# Fitting a nanobody to a lysine-rich face of MoaC

A surface crowded with lysines poses an awkward chemical problem. Each side chain is a flexible, greasy stalk with a positive tip that is comfortable in water, and a binder must compensate for any water it displaces. Mix in a few acidic residues and exposed backbone, and you have our site on the probable cyclic pyranopterin monophosphate synthase (MoaC) of *Pyrobaculum aerophilum*.

Every structure and outcome here is computed, and none rests on a binding measurement.

Target sequence: MIVDISKKPDVFRYARASANADVKKCNTAVAAKAATVASRYLPFLHPLPLSATAWCKDGKFYVEGIAHWQTGVEMDVLFGVLVGLLGSGAVKIENLRVEIKQKQTTPPIIENVNTSEAPITREGDLVASAYGRMKVVNLDIVKNPVEKGHPIYAAQTAAALNAKRLCELLGGPCPSVQHFKIEIITSDSVEVRTFIKARDITPAPEALFSAGVALLTIWDMIKKYEKDENGQYPYTYISELHLD

Starting nanobody: EVQLVESGGGLVQPGGSLTLSCAASGFTFSSYWLAWYRQAPGKKRELVAGISSGGDTLYMDSVKGRFTISRDNAKNSVYLQMNSLRAEDTAVYYCAAEYGDDYIDYWGQGTLVTVSS

Numbering runs sequentially along each chain, with no antibody scheme. A script chooses the substitutions and applies them to the current lead, initially the starting nanobody, whose three binding loops are CDR1, CDR2 and CDR3.

## Position 102 and the face around CDR2

The first design changes glutamate 98 to aspartate and aspartate 102 to serine, and the calculation strongly disfavors it. The binder's Asp102 starts with salt bridges to target Lys8, Arg13 and Lys101, while its Glu98 only grazes the surface. The variant cannot be placed reliably, so contacts cannot tell us which substitution is responsible.

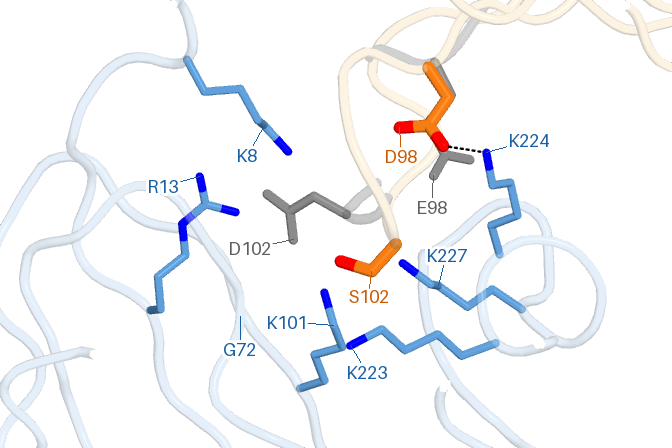
Aspartate 102 to serine and glutamate 98 to aspartate, with old side chains gray, new ones orange, and target residues including Lys8, Arg13 and Lys227 blue. Throughout, dashed lines are the polar contacts of just the one model drawn; the text counts only contacts that most of the models share.

Changing aspartate 56 to tyrosine, leucine 58 to valine and aspartate 102 to serine leaves predicted binding about the same, and the current lead stays. The new serine trades three salt bridges for a hydrogen bond to target Lys8. The tyrosine may compensate by lying against target Pro145, Val146 and Glu147.

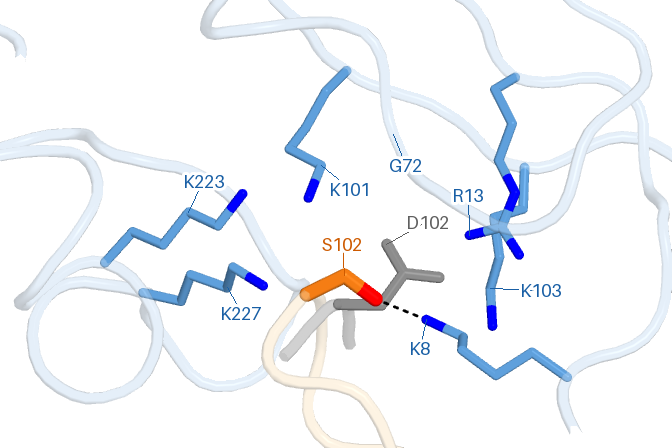
Aspartate 102 to serine beside target Lys8, Arg13 and Lys101.

The next design combines tryptophan 33 to aspartate, glycine 50 to tyrosine, aspartate 56 to serine, leucine 58 to valine and aspartate 102 to serine. Slightly favored by the calculation, it becomes the current lead. The binder's Tyr50 takes over the tryptophan's packing against target Lys224 and Tyr225, while its Asp33 pairs with that lysine, despite sitting near target Glu147. This division of labor may offset the salt bridges lost at position 102.

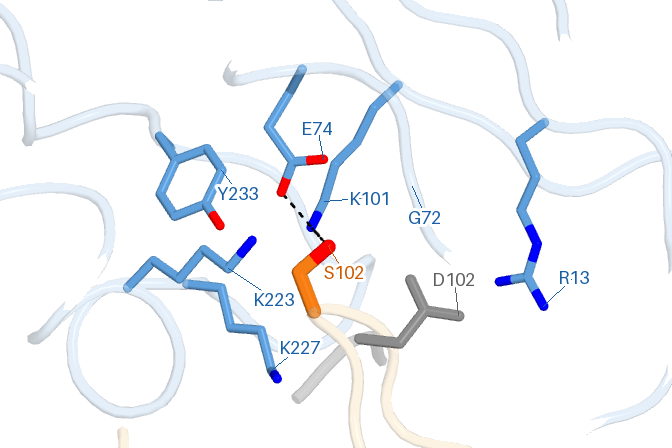
Aspartate 102 to serine among target Arg13, Lys101 and Lys227.

With aspartate 33 to alanine and tyrosine 50 to tryptophan, the nanobody is expected to be a much weaker binder. The pair removes a salt bridge to target Lys224 and enlarges the ring beside it. Either could matter, but no dependable structure emerges.

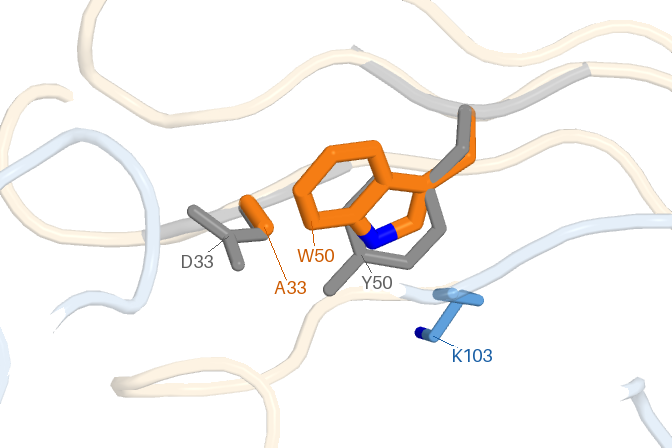
Tyrosine 50 to tryptophan and aspartate 33 to alanine, with the old binder overlaid on the new pose and target Lys103 drawn.

Serine 31 to aspartate, aspartate 33 to tryptophan and tyrosine 50 to glycine are together neither favored nor disfavored, and are not kept. The binder's Asp31 pairs with target Lys7, and tryptophan again covers target Lys224 and Tyr225, though some hydrogen bonds disappear elsewhere. That patch seems to accept a ring from either position.

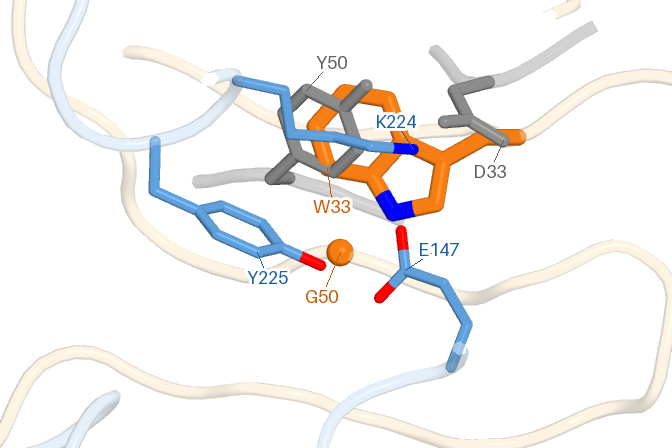
Aspartate 33 to tryptophan and tyrosine 50 to glycine by target Glu147, Lys224 and Tyr225.

## The target's N-terminal segment

Aspartate 61 to lysine, tyrosine 99 to tryptophan and serine 102 to aspartate give a design that is expected to be a stronger binder, and all three carry forward. The restored aspartate bridges to target Lys8 and Arg13, and the binder loses a negative charge near target Asp140. Both plausibly help. Meanwhile, the tryptophan packs against target Lys7, Lys8 and Pro9, leaving Ile5.

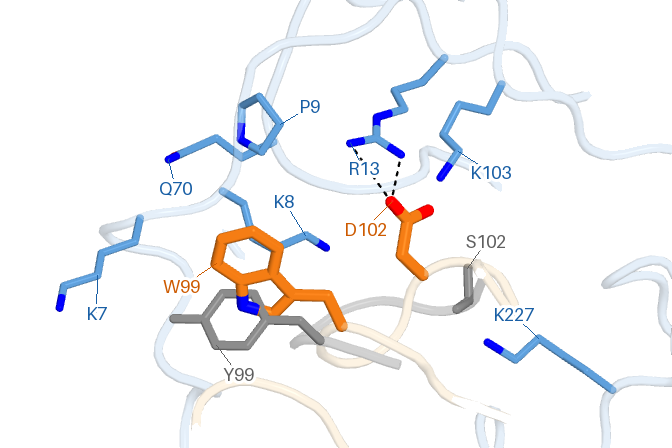
Serine 102 to aspartate and tyrosine 99 to tryptophan with target Lys7, Lys8, Pro9 and Arg13.

Next come serine 31 to tyrosine and tryptophan 99 to tyrosine. The calculation favors the pair, making this the current lead. The binder's Tyr31 rests on target Lys7, while its Tyr99 regains target Ile5 and hydrogen bonds to the target's Asp4 and Lys7 backbone. The tryptophan may therefore have been a passenger in the previous gain.

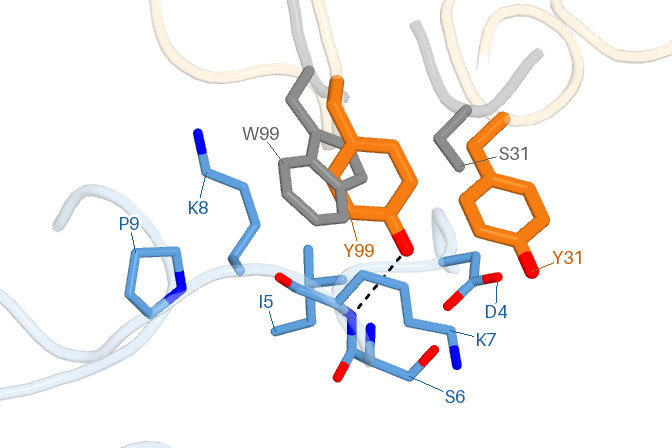
Tryptophan 99 to tyrosine and serine 31 to tyrosine along target Asp4 through Pro9.

## The middle of CDR3

On its own, aspartate 101 to threonine is strongly disfavored by the calculation. Threonine still touches target Val3 and Lys224, but loses the salt bridge to target Lys148 and the packing against Lys223. Among so many lysines, the missing negative charge is the likely cause.

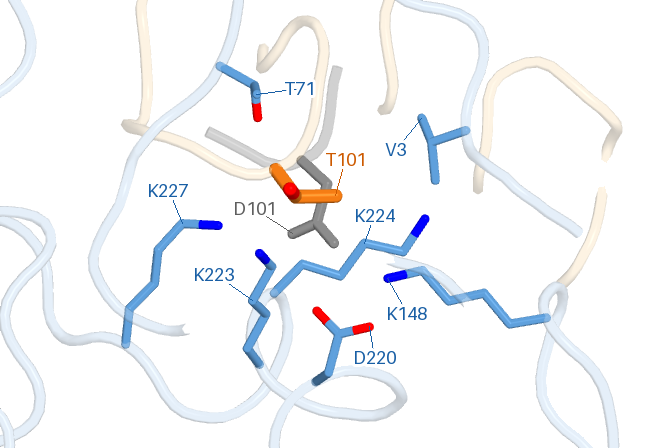
Aspartate 101 to threonine amid target Val3, Lys148, Lys223 and Lys224.

Tyrosine 31 to serine, serine 56 to tyrosine and aspartate 101 to glutamate make little difference to predicted binding, so the current lead stands. Glutamate keeps the bridge to target Lys148 and adds one to Lys223, but also approaches the target's acidic Asp220. Either acid appears acceptable here.

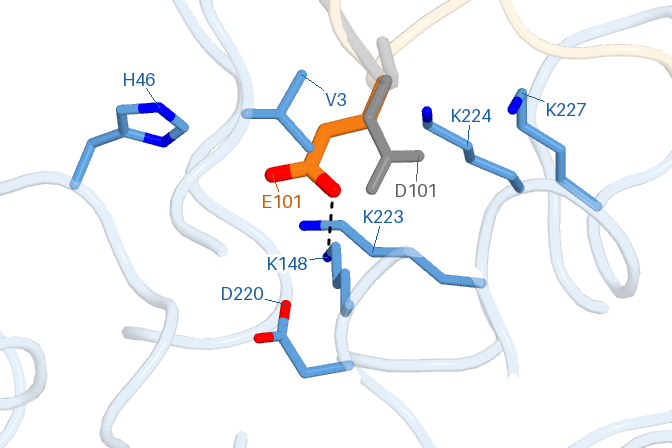
Aspartate 101 to glutamate with target Lys148, Asp220 and Lys223.

Another design takes aspartate 33 to tryptophan, glycine 100 to methionine, aspartate 101 to tryptophan and aspartate 102 to tryptophan. It is expected to be a far weaker binder. Its placement is uncertain, but replacing three salt-bridging acids with bulky rings probably sacrifices both charge pairing and fit.

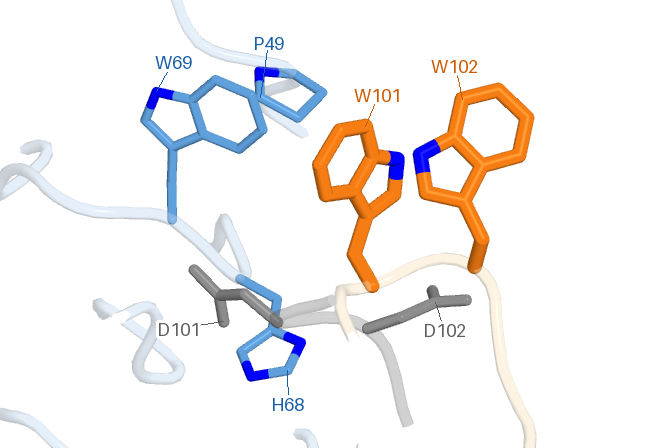
Aspartates 101 and 102 to tryptophan, with the old binder overlaid on the new pose and target Pro49, His68 and Trp69 drawn.

Tyrosine 31 to serine, serine 53 to glutamate, serine 56 to asparagine, threonine 57 to isoleucine and aspartate 101 to glutamate are collectively favored by the calculation, and all enter the current lead. Where serine only brushes target Glu147, the binder's Asn56 hydrogen bonds to that residue's backbone and packs against target Val146. The binder's Glu101 holds target Lys148, while its Glu53 and Ile57 make no lasting contact. Since the substitutions at 31 and 101 also appear in a neutral design, the gain may come from 53, 56 or 57.

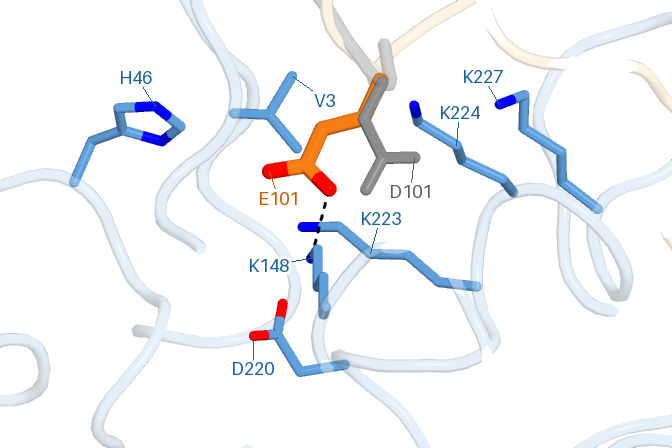
Aspartate 101 to glutamate near target Val3, Lys148, Asp220 and Lys227.

## Aromatic contacts and the flanks of CDR3

After tyrosine 50 to tryptophan, glutamate 53 to serine and lysine 61 to glutamine, expected binding is essentially unchanged, and the current lead remains. Tryptophan covers target Lys224 and Tyr225 as tyrosine does, and glutamine touches target Asp140. The larger ring thus seems tolerable, at least with the binder's Asp33 present.

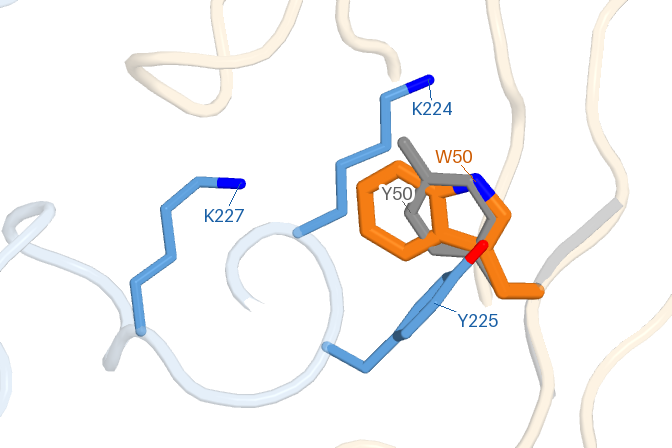
Tyrosine 50 to tryptophan beside target Lys224 and Tyr225.

Glutamate 53 to serine, glutamate 98 to aspartate and tyrosine 103 to phenylalanine come out about level in the calculation and are not adopted. The shorter acid preserves the salt bridge that the binder's Glu98 now makes with target Lys227. Phenylalanine retains the ring's packing but gives up hydrogen bonds to the backbone of target Lys101 and Gln102.

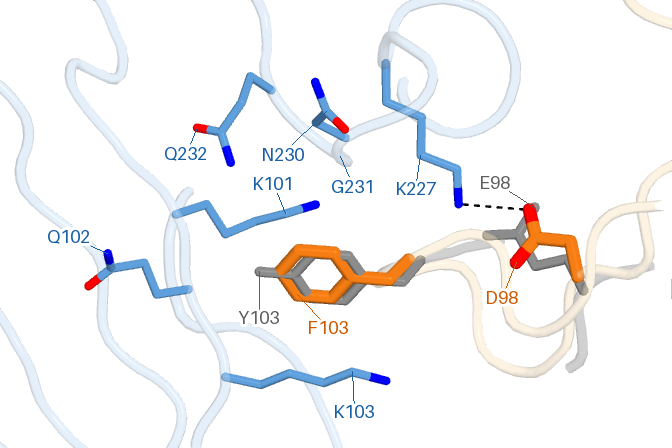
Tyrosine 103 to phenylalanine and glutamate 98 to aspartate with target Lys101, Gln102 and Lys227.

Changing only glutamate 98 to tyrosine is expected to give a much weaker binder. The salt bridge to target Lys227 vanishes, and the binder's Asn56 loses its contacts too. New hydrogen bonds elsewhere apparently cannot cover the cost.

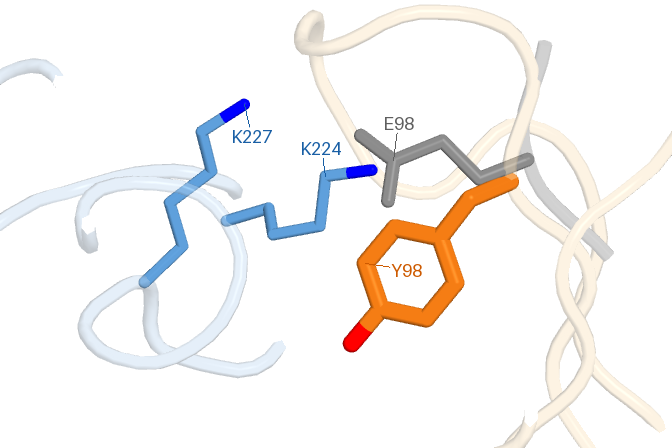
Glutamate 98 to tyrosine near target Lys224 and Lys227.

The pairing of glutamate 98 to tryptophan with glycine 100 to lysine is heavily disfavored by the calculation. No trustworthy pose results. Losing the partner for target Lys227 may hurt again, as may putting a long, positive side chain where glycine skims the target.

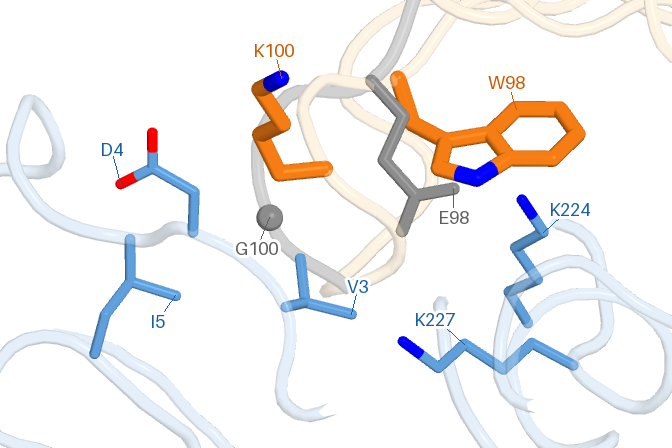
Glycine 100 to lysine and glutamate 98 to tryptophan with target Val3, Asp4, Ile5, Lys224 and Lys227.

With serine 52 to asparagine, glutamate 53 to serine and tyrosine 103 to phenylalanine, the calculation shows no clear preference, and the current lead is retained. Asparagine turns a glancing contact with target Glu147 into a hydrogen bond. Phenylalanine again preserves the packing, suggesting that the ring matters more than its hydroxyl.

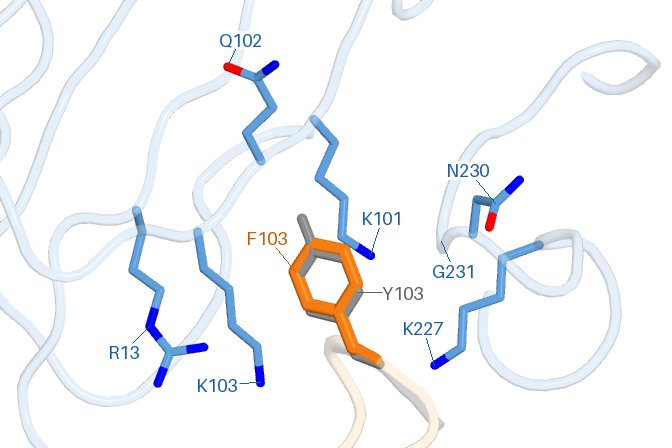
Tyrosine 103 to phenylalanine against target Lys101, Gln102, Lys103, Asn230 and Gly231.

## The interface as a whole

The best design overall is the one that introduces the binder's Asn56, and it is expected to be a far stronger binder than the start. Its other differences from the start are Asp33, Tyr50, Glu53, Ile57, Val58, Lys61 and Glu101.

Final nanobody: EVQLVESGGGLVQPGGSLTLSCAASGFTFSSYDLAWYRQAPGKKRELVAYISEGGNIVYMKSVKGRFTISRDNAKNSVYLQMNSLRAEDTAVYYCAAEYGEDYIDYWGQGTLVTVSS

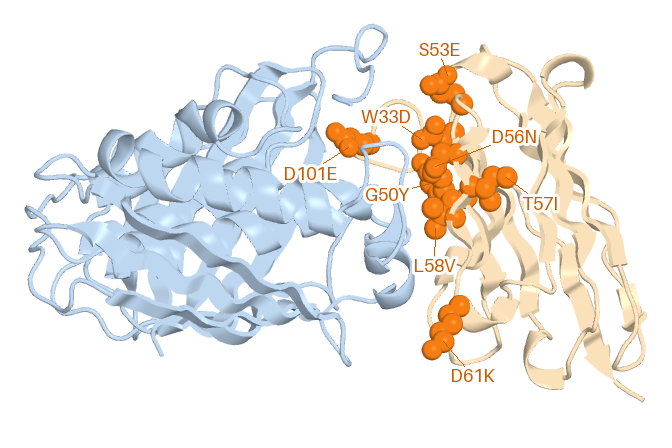
The final complex, with the target pale blue, the binder pale orange and side chains that differ from the start as orange spheres.

The predictions chiefly favor acids placed against the target's positive charges. Single substitutions make the clearest case at binder positions 98 and 101, facing target Lys227 and Lys148, where either aspartate or glutamate appears workable. The binder's Asp33 and Asp102 add bridges to target Lys224 and to Lys8 and Arg13, respectively, though each is replaceable in some combinations.

Around those charges, favored designs carry a tyrosine at 99 along the target's N-terminal segment, a ring at 103, and a ring from 50 over target Lys224 and Tyr225, a job that 33 can also do. Asparagine at 56 may help by engaging exposed backbone. The predictions argue against removing the charge at 98 or 101 and, less certainly because those substitutions come bundled, against replacing glycine 100 or filling the middle of CDR3 with bulky side chains.